# Side-chain chemistry of a minibinder against a bacterial methyltransferase

A surface that mixes greasy and polar groups poses a chemical problem: a binder must cover the former without stranding the latter, which give up their hydrogen bonds to water on burial. The surface studied here belonged to a class I SAM-dependent methyltransferase from Bacillales, and the binder was a 76-residue miniprotein. All structures and binding effects came from computation, and none was measured.

Target sequence: MGGLTYIDFLAKFGVGGAHPGGIPLTKNMLTGENITKNTAILDAGCGTGQTTAYLSQQYNANVYGLELNPIMLEKAKTRFETLQLPIQLFQGSIEDIPFEDQTFDIILSESVLAFVNKPTALREFYRVLKSGGRLIANEMTINTKLSPLEEAEIKKFYGLDSLLLEEDWKRILETTGFQNIELQSQPQTMSQGNPAQEFNFSKNFEPELFDILNQHGNIVIKYHDILSYRTIFCTKL

Starting binder: MEDDFEDEDQKEKIEKAIEELEKINKRLQKIQKKFRKFIKARDDDDDDDEIKKIIKEFKKLMSKFFKLMLELLKRV

A model of the two together, with the target as the first chain:
Amino acid sequence: MGGLTYIDFLAKFGVGGAHPGGIPLTKNMLTGENITKNTAILDAGCGTGQTTAYLSQQYNANVYGLELNPIMLEKAKTRFETLQLPIQLFQGSIEDIPFEDQTFDIILSESVLAFVNKPTALREFYRVLKSGGRLIANEMTINTKLSPLEEAEIKKFYGLDSLLLEEDWKRILETTGFQNIELQSQPQTMSQGNPAQEFNFSKNFEPELFDILNQHGNIVIKYHDILSYRTIFCTKL
Amino acid sequence: MEDDFEDEDQKEKIEKAIEELEKINKRLQKIQKKFRKFIKARDDDDDDDEIKKIIKEFKKLMSKFFKLMLELLKRV
């Protein structure tokens, strides 16, 4: 296996918009939110900063990025400097968010919760959200329960902590204290604009990263009727 | 519930998307082999044009891949 992970692939190829729907879905997810220049937004697990930059440019909001991976973080930093965006970027885990209680109006979480202890991360999201604050997420979700072998294969390949059904998401969000919980399957991504795939290749990357991409494709083909995602909307009252 | 009009149309879209993803996977395997070969033969005479061609083809395939993947993963 060479010791390379799916996260290594994303980081070294500098993949932006790797989550389903890309920026077009993110735009759609945010249409119901009242975002102004005074809105404090955390992009939790911001990767190379593609969505983070969009939030700053589109809304002129007070935008923060949190990312654990140092390769992704460096690429995000370069992007924000090049674009001259006033984004505050921090290195850290969403399981231990380096901000005080009740800091943010909105947390955006795109394809990051699958990799962590979800109760721990959601308690941190809840903690740093203001009263009335919103969690807006797009997260890997399974449509039907997996056999132990199927689950092990998928978790091992992606490096996932757990795979949740929609009902599991509702339960864990409620247990954390979130209210007004909505989960949706994403509407057609064939709306306006292609989910544009961005790449920012590291200067040195291993050819074995193409193996990871090929295996990713095989997993998607094999499990297409089980692997899915949900957009999640909920409120800290 | 057999043969709902939308169920049959959606099933056909899924089958076409799977077929196209399989084709993309095969092409990615060929690109990987080219890249391994090129890296193994790496010297001062690295052909920037060949690397650029590999990366260009890869970007095209990846765009199609993520579009098809999204189409598959939203079918529930």

At the start, the binder's first helix lay along the target from Phe205 to His224. Its second helix met the same stretch and also reached the target's loop around Phe199 and strand around Tyr229. Each round mutated the best design so far and was judged against it.

## Round 1: L70T and L73S

With L70T and L73S, the predicted association seemed to deteriorate, and the starting design was kept. Leu70 had rested on the target's Pro20, while Leu73 had packed against its Leu227 and Tyr229 and made a backbone hydrogen bond to Ser228. The small polar replacements only grazed the target. Lost nonpolar contact was the likely cost, though neither mutation was isolated here.

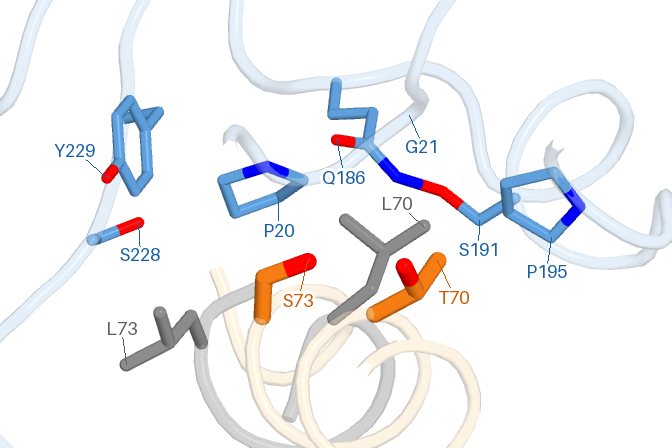
L70T and L73S near the target's Pro20, Ser228 and Tyr229, with old side chains gray, new ones orange and target residues blue. Dashes in these pictures mark polar contacts in a single prediction; the text goes by what most predictions agree on, which may be fewer bonds.

## Round 2: L73Y

Once L73Y was made, predicted binding was better, and the mutation was carried forward. Near the end of the second helix, tyrosine preserved the leucine's contacts and added packing on the target's Val220 and Ser228. The broader ring probably covered this largely hydrophobic patch more fully.

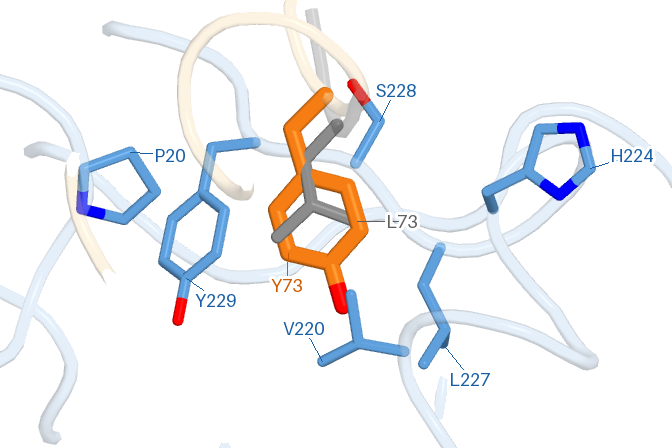
L73Y with the target's Val220, Leu227, Ser228 and Tyr229.

## Round 3: R36W

The R36W variant, set against the best design so far, was predicted to be an equivalent binder and was not adopted. Tryptophan still lay on the target's Pro207 but gave up the arginine's salt bridge to Glu208. That ion pair may have been worth little, as is common where water competes.

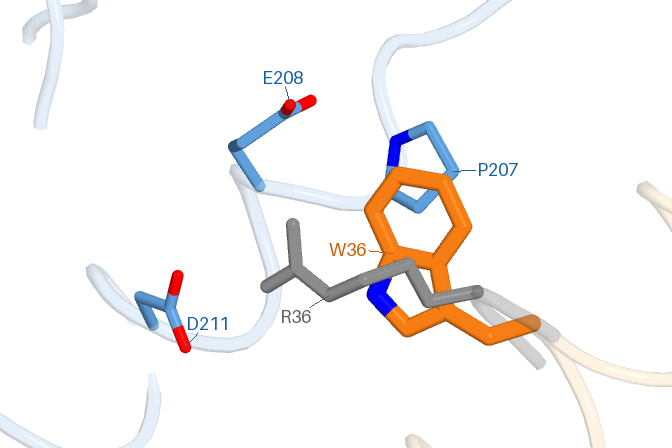
R36W with the target's Pro207, Glu208 and Asp211.

## Round 4: F35I and R75Y

With F35I and R75Y, the modelled association seemed to hold, and neither was retained. In the first helix, Phe35 had covered the target's Phe205, Pro207 and Phe210, whereas isoleucine reached only Phe210. Tyr75 lost the arginine's faint contacts. New packing of the binder's Val76 on the target's Asp225 and Ser228 may have compensated.

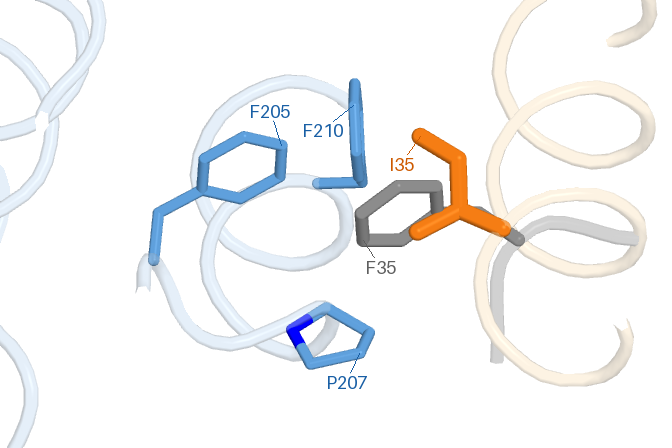
F35I with the target's Phe205, Pro207 and Phe210.

## Round 5: L70S

When L70S was made, computed binding was comparable, and leucine stayed. Serine gave up the leucine's packing on the target's Pro20, Gly21 and Ser191, so these loop contacts appeared dispensable. This pointed to position 73 as the likelier source of the loss in round 1.

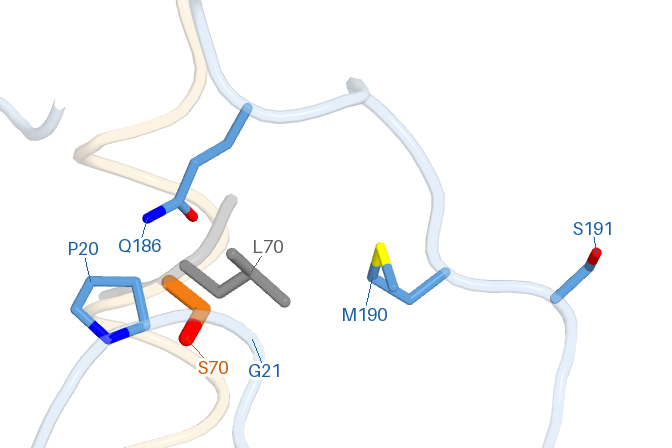
L70S with the target's Pro20, Gly21 and Ser191.

## Round 6: N25Q

The N25Q variant was predicted to be a stronger binder and became the best design so far. Like asparagine, glutamine lay against the target's Gly217 and hydrogen-bonded to Asn218, but its side chain also bonded to both the backbone and the side chain of Asn214. The extra methylene probably let the amide reach these partners from the middle of the first helix.

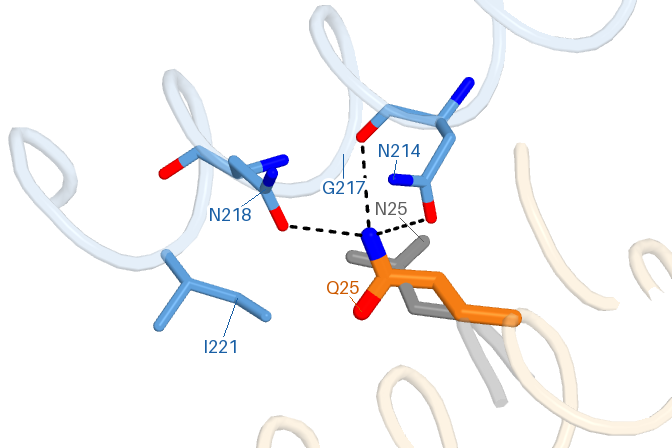
N25Q with the target's Asn214, Gly217 and Asn218.

## Round 7: E71Q

With E71Q, the predicted association seemed unchanged, and the mutation was dropped. Neither side chain made lasting contact with the target, which would explain why removing this charge from the second helix mattered little.

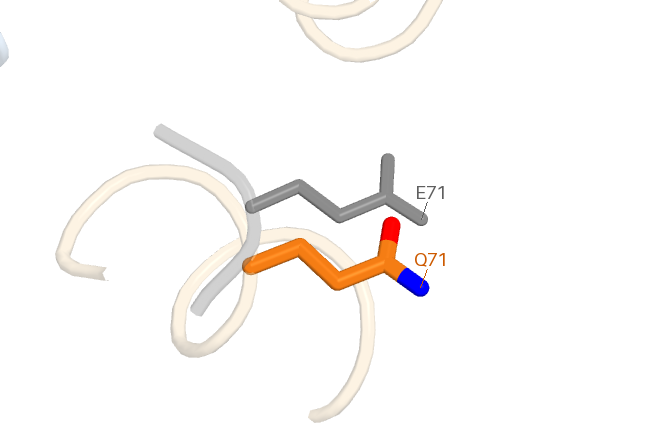
E71Q, with no target residue close enough to be drawn.

## Round 8: F35Y

After F35Y, binding was expected to be better, and the tyrosine was kept. The ring maintained its packing on the target's Phe205 and Phe210, regained Pro207, and added a hydrogen bond to the backbone of Phe205. Tyrosine plausibly suited a site where a main-chain polar group bordered a hydrophobic patch.

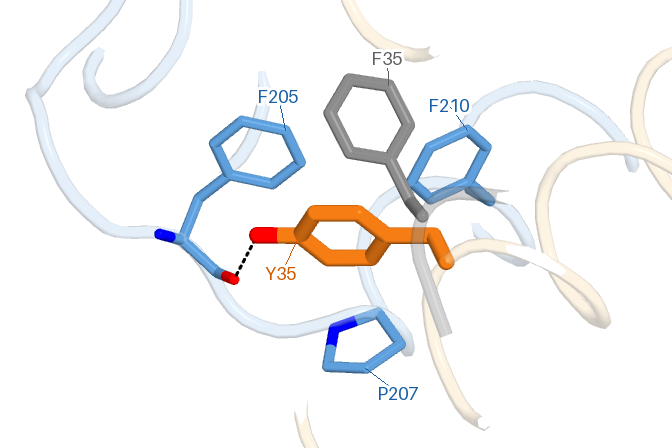
F35Y with the target's Phe205, Pro207 and Phe210.

## Round 9: L28I and F65Y

The variant with L28I and F65Y was a stronger binder in the prediction, and both mutations were carried forward. In the first helix, Leu28 had packed on the target's Leu213 alone, and isoleucine added Phe210 and Asn214. In the second, Tyr65 stayed on Leu213 and hydrogen-bonded to its backbone, giving up the phenylalanine's packing on the target's His216 and Gly217. Either mutation could have supplied the gain.

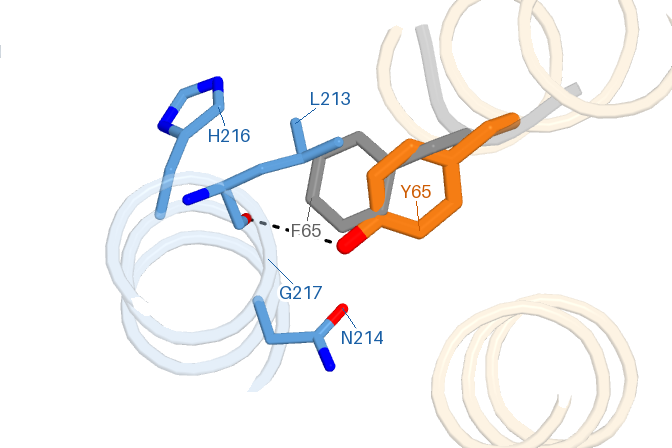
F65Y with the target's Leu213, His216 and Gly217.

## Round 10: Q10N and Q32K

With Q10N and Q32K, the computed association seemed to hold, and both were set aside. Position 10 stayed clear of the target. Lys32 still lay on the target's Pro207 and Phe210, but traded the glutamine's hydrogen bonds to the Pro207 backbone and Asp211 for a salt bridge with Asp211, apparently an even exchange.

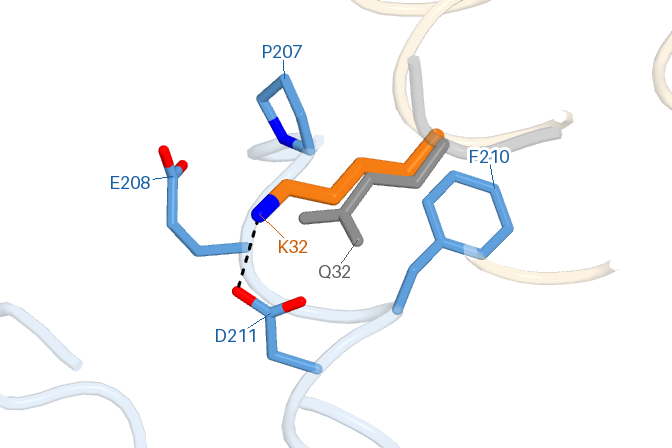
Q32K with the target's Pro207, Phe210 and Asp211.

## Round 11: Y73F and K74A

When Y73F and K74A were made, predicted binding was comparable, and neither was adopted. Phenylalanine matched the tyrosine's packing on the target's Val220, Leu227 and Tyr229, suggesting that the ring mattered more than the hydroxyl. Alanine lost the lysine's contact with the target's Gln188 at no evident cost.

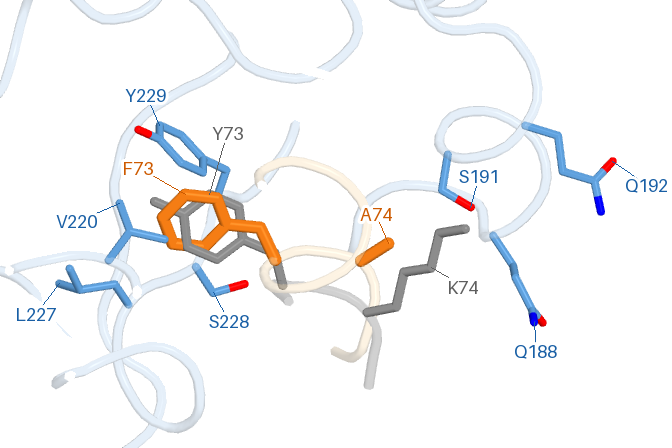
Y73F and K74A with the target's Gln188, Val220, Leu227 and Tyr229.

## Round 12: V76N

The V76N variant was modelled as an equivalent binder and was not kept. The terminal valine had no stable contact, whereas asparagine hydrogen-bonded to the backbone of the target's His224 and Leu227 and packed on Asp225. Ordering a mobile chain end may have cost as much as these bonds returned.

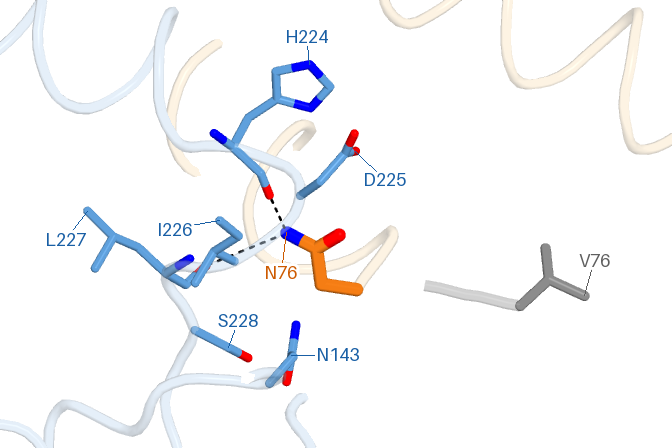
V76N with the target's His224, Asp225 and Leu227, the old binder laid onto the new pose.

## Round 13: Q10N

With Q10N alone, the predicted association seemed steady, and glutamine remained. Neither amide engaged the target. The hydrogen bond from the binder's Tyr65 to the target's Leu213 disappeared without penalty, a reason for caution in crediting it with the gain in round 9.

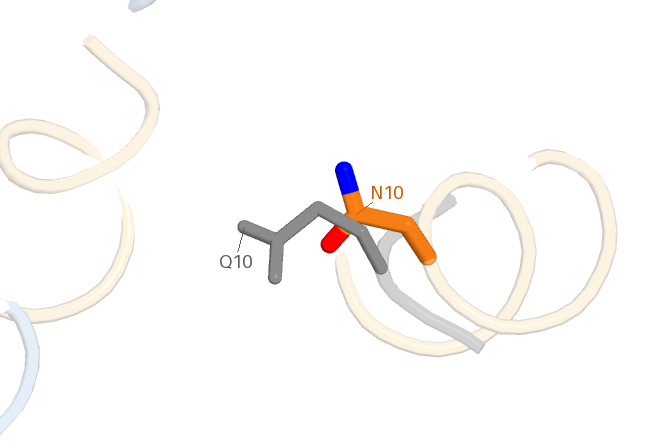
Q10N, with no target residue near enough to be shown.

## Round 14: L70S

When L70S was made in this later background, binding was again expected to be comparable, and leucine was retained. Serine surrendered packing on the target's Pro20, Ser191 and Tyr229. The binder's Met62 gained contacts with the target's Phe9, Phe13 and Phe201, but the simplest reading was that position 70 contributed little.

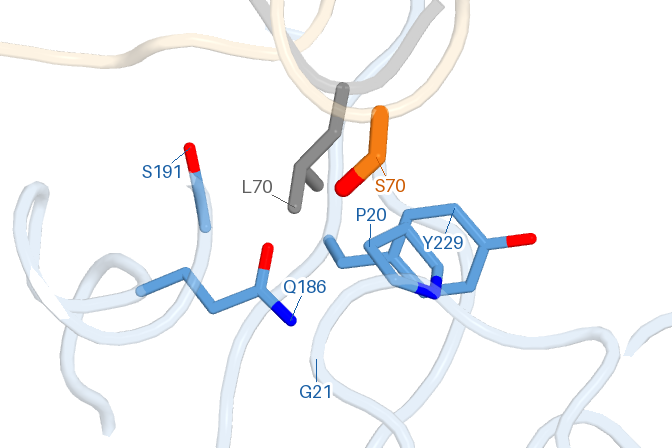
L70S with the target's Pro20, Ser191 and Tyr229.

## Round 15: L21F and Y35F

The variant with L21F and Y35F was predicted to be a weaker binder and was discarded. Phe21 extended the leucine's contact with the target's Ile221 to Gly217 and Val220, while the binder's Ile14 lost the target's His224. Phe35 lost the hydrogen bond to the target's Phe205 backbone and the packing on Pro207. Undoing round 8 was a plausible cause, although the bulk at position 21 may have contributed.

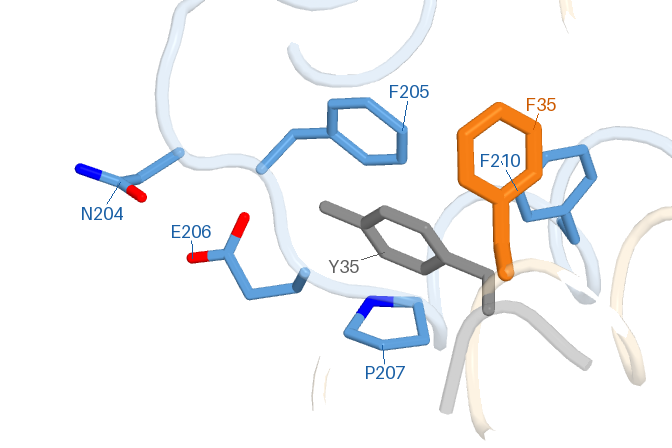
Y35F with the target's Phe205, Pro207 and Phe210.

## Round 16: Q25G and M69S

With Q25G and M69S, the modelled association seemed to deteriorate sharply, and both were rejected. Glycine lost the glutamine's hydrogen bonds to the target's Asn214 and Asn218, and it also tends to destabilize helices. Serine kept the methionine's contact with the target's Val220 but not His216. Both helices thus lost contacts with the same target helix, and the damage could not be apportioned.

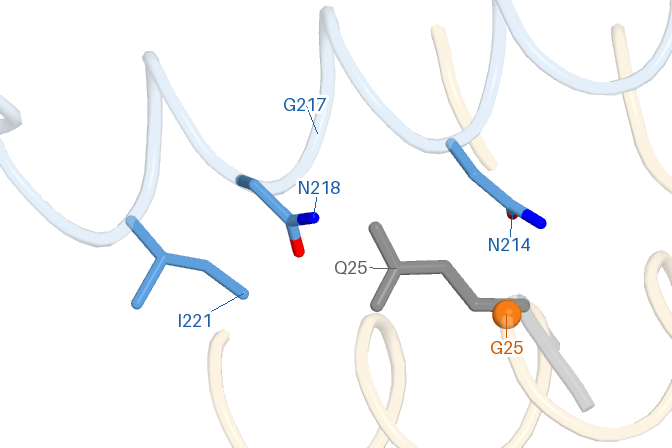
Q25G with the target's Asn214, Gly217 and Asn218.

## Round 17: Q32H and R75Y

After Q32H and R75Y, predicted binding was poorer, and neither was kept. Histidine reproduced the glutamine's contacts with the target's Pro207, Phe210 and Asp211, and Tyr75 lost only glancing ones. The binder's Leu72 and Tyr73 slipped off the target's Val220, but the contacts did not clearly explain the decline.

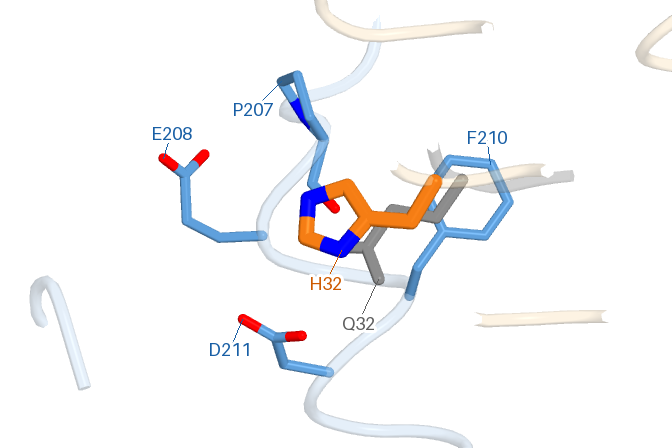
Q32H with the target's Pro207, Phe210 and Asp211.

## The design carrying N25Q, L28I, F35Y, F65Y and L73Y

The design from round 9 was the best overall. It was predicted to bind far better than the starting design, with a confidently modelled interface.

Final binder: MEDDFEDEDQKEKIEKAIEELEKIQKRIQKIQKKYRKFIKARDDDDDDDEIKKIIKEFKKLMSKYFKLMLELYKRV

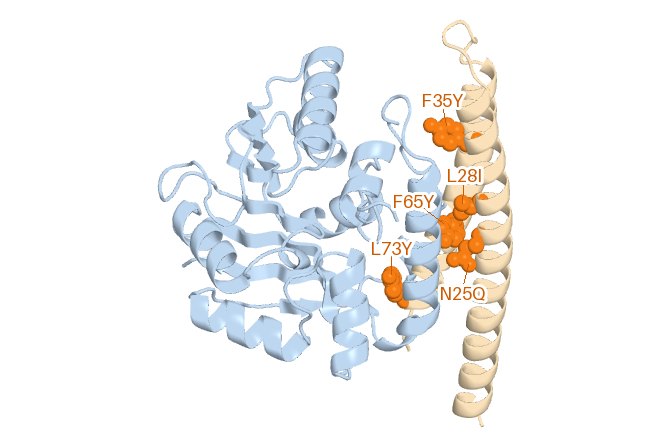
The final complex, with the target pale blue, the binder pale orange and side chains that differ from the start as orange spheres.

## What the target wanted from a binder

The predictions favored nonpolar packing joined to well-placed neutral hydrogen bonds. Single mutations supported glutamine at binder position 25, facing the target's Asn214 and Asn218; tyrosine at 35, covering its Phe205, Pro207 and Phe210 while bonding to the backbone; and an aromatic ring at 73, against its Val220, Leu227 and Tyr229. Ile28 and Tyr65, beside the target's Leu213, were favored as a pair. The binder's Ile55, Phe58 and Met62 packed against the target's phenylalanines throughout but were never varied.

Binder positions 10, 36, 70, 71, 74 and 76 tolerated the substitutions tried, and extra hydrogen bonds at the terminus brought no predicted benefit. The computed results argued most strongly against shrinking positions 25 and 69 together. They also disfavored small polar residues at both 70 and 73, phenylalanine at both 21 and 35, and His32 combined with Tyr75.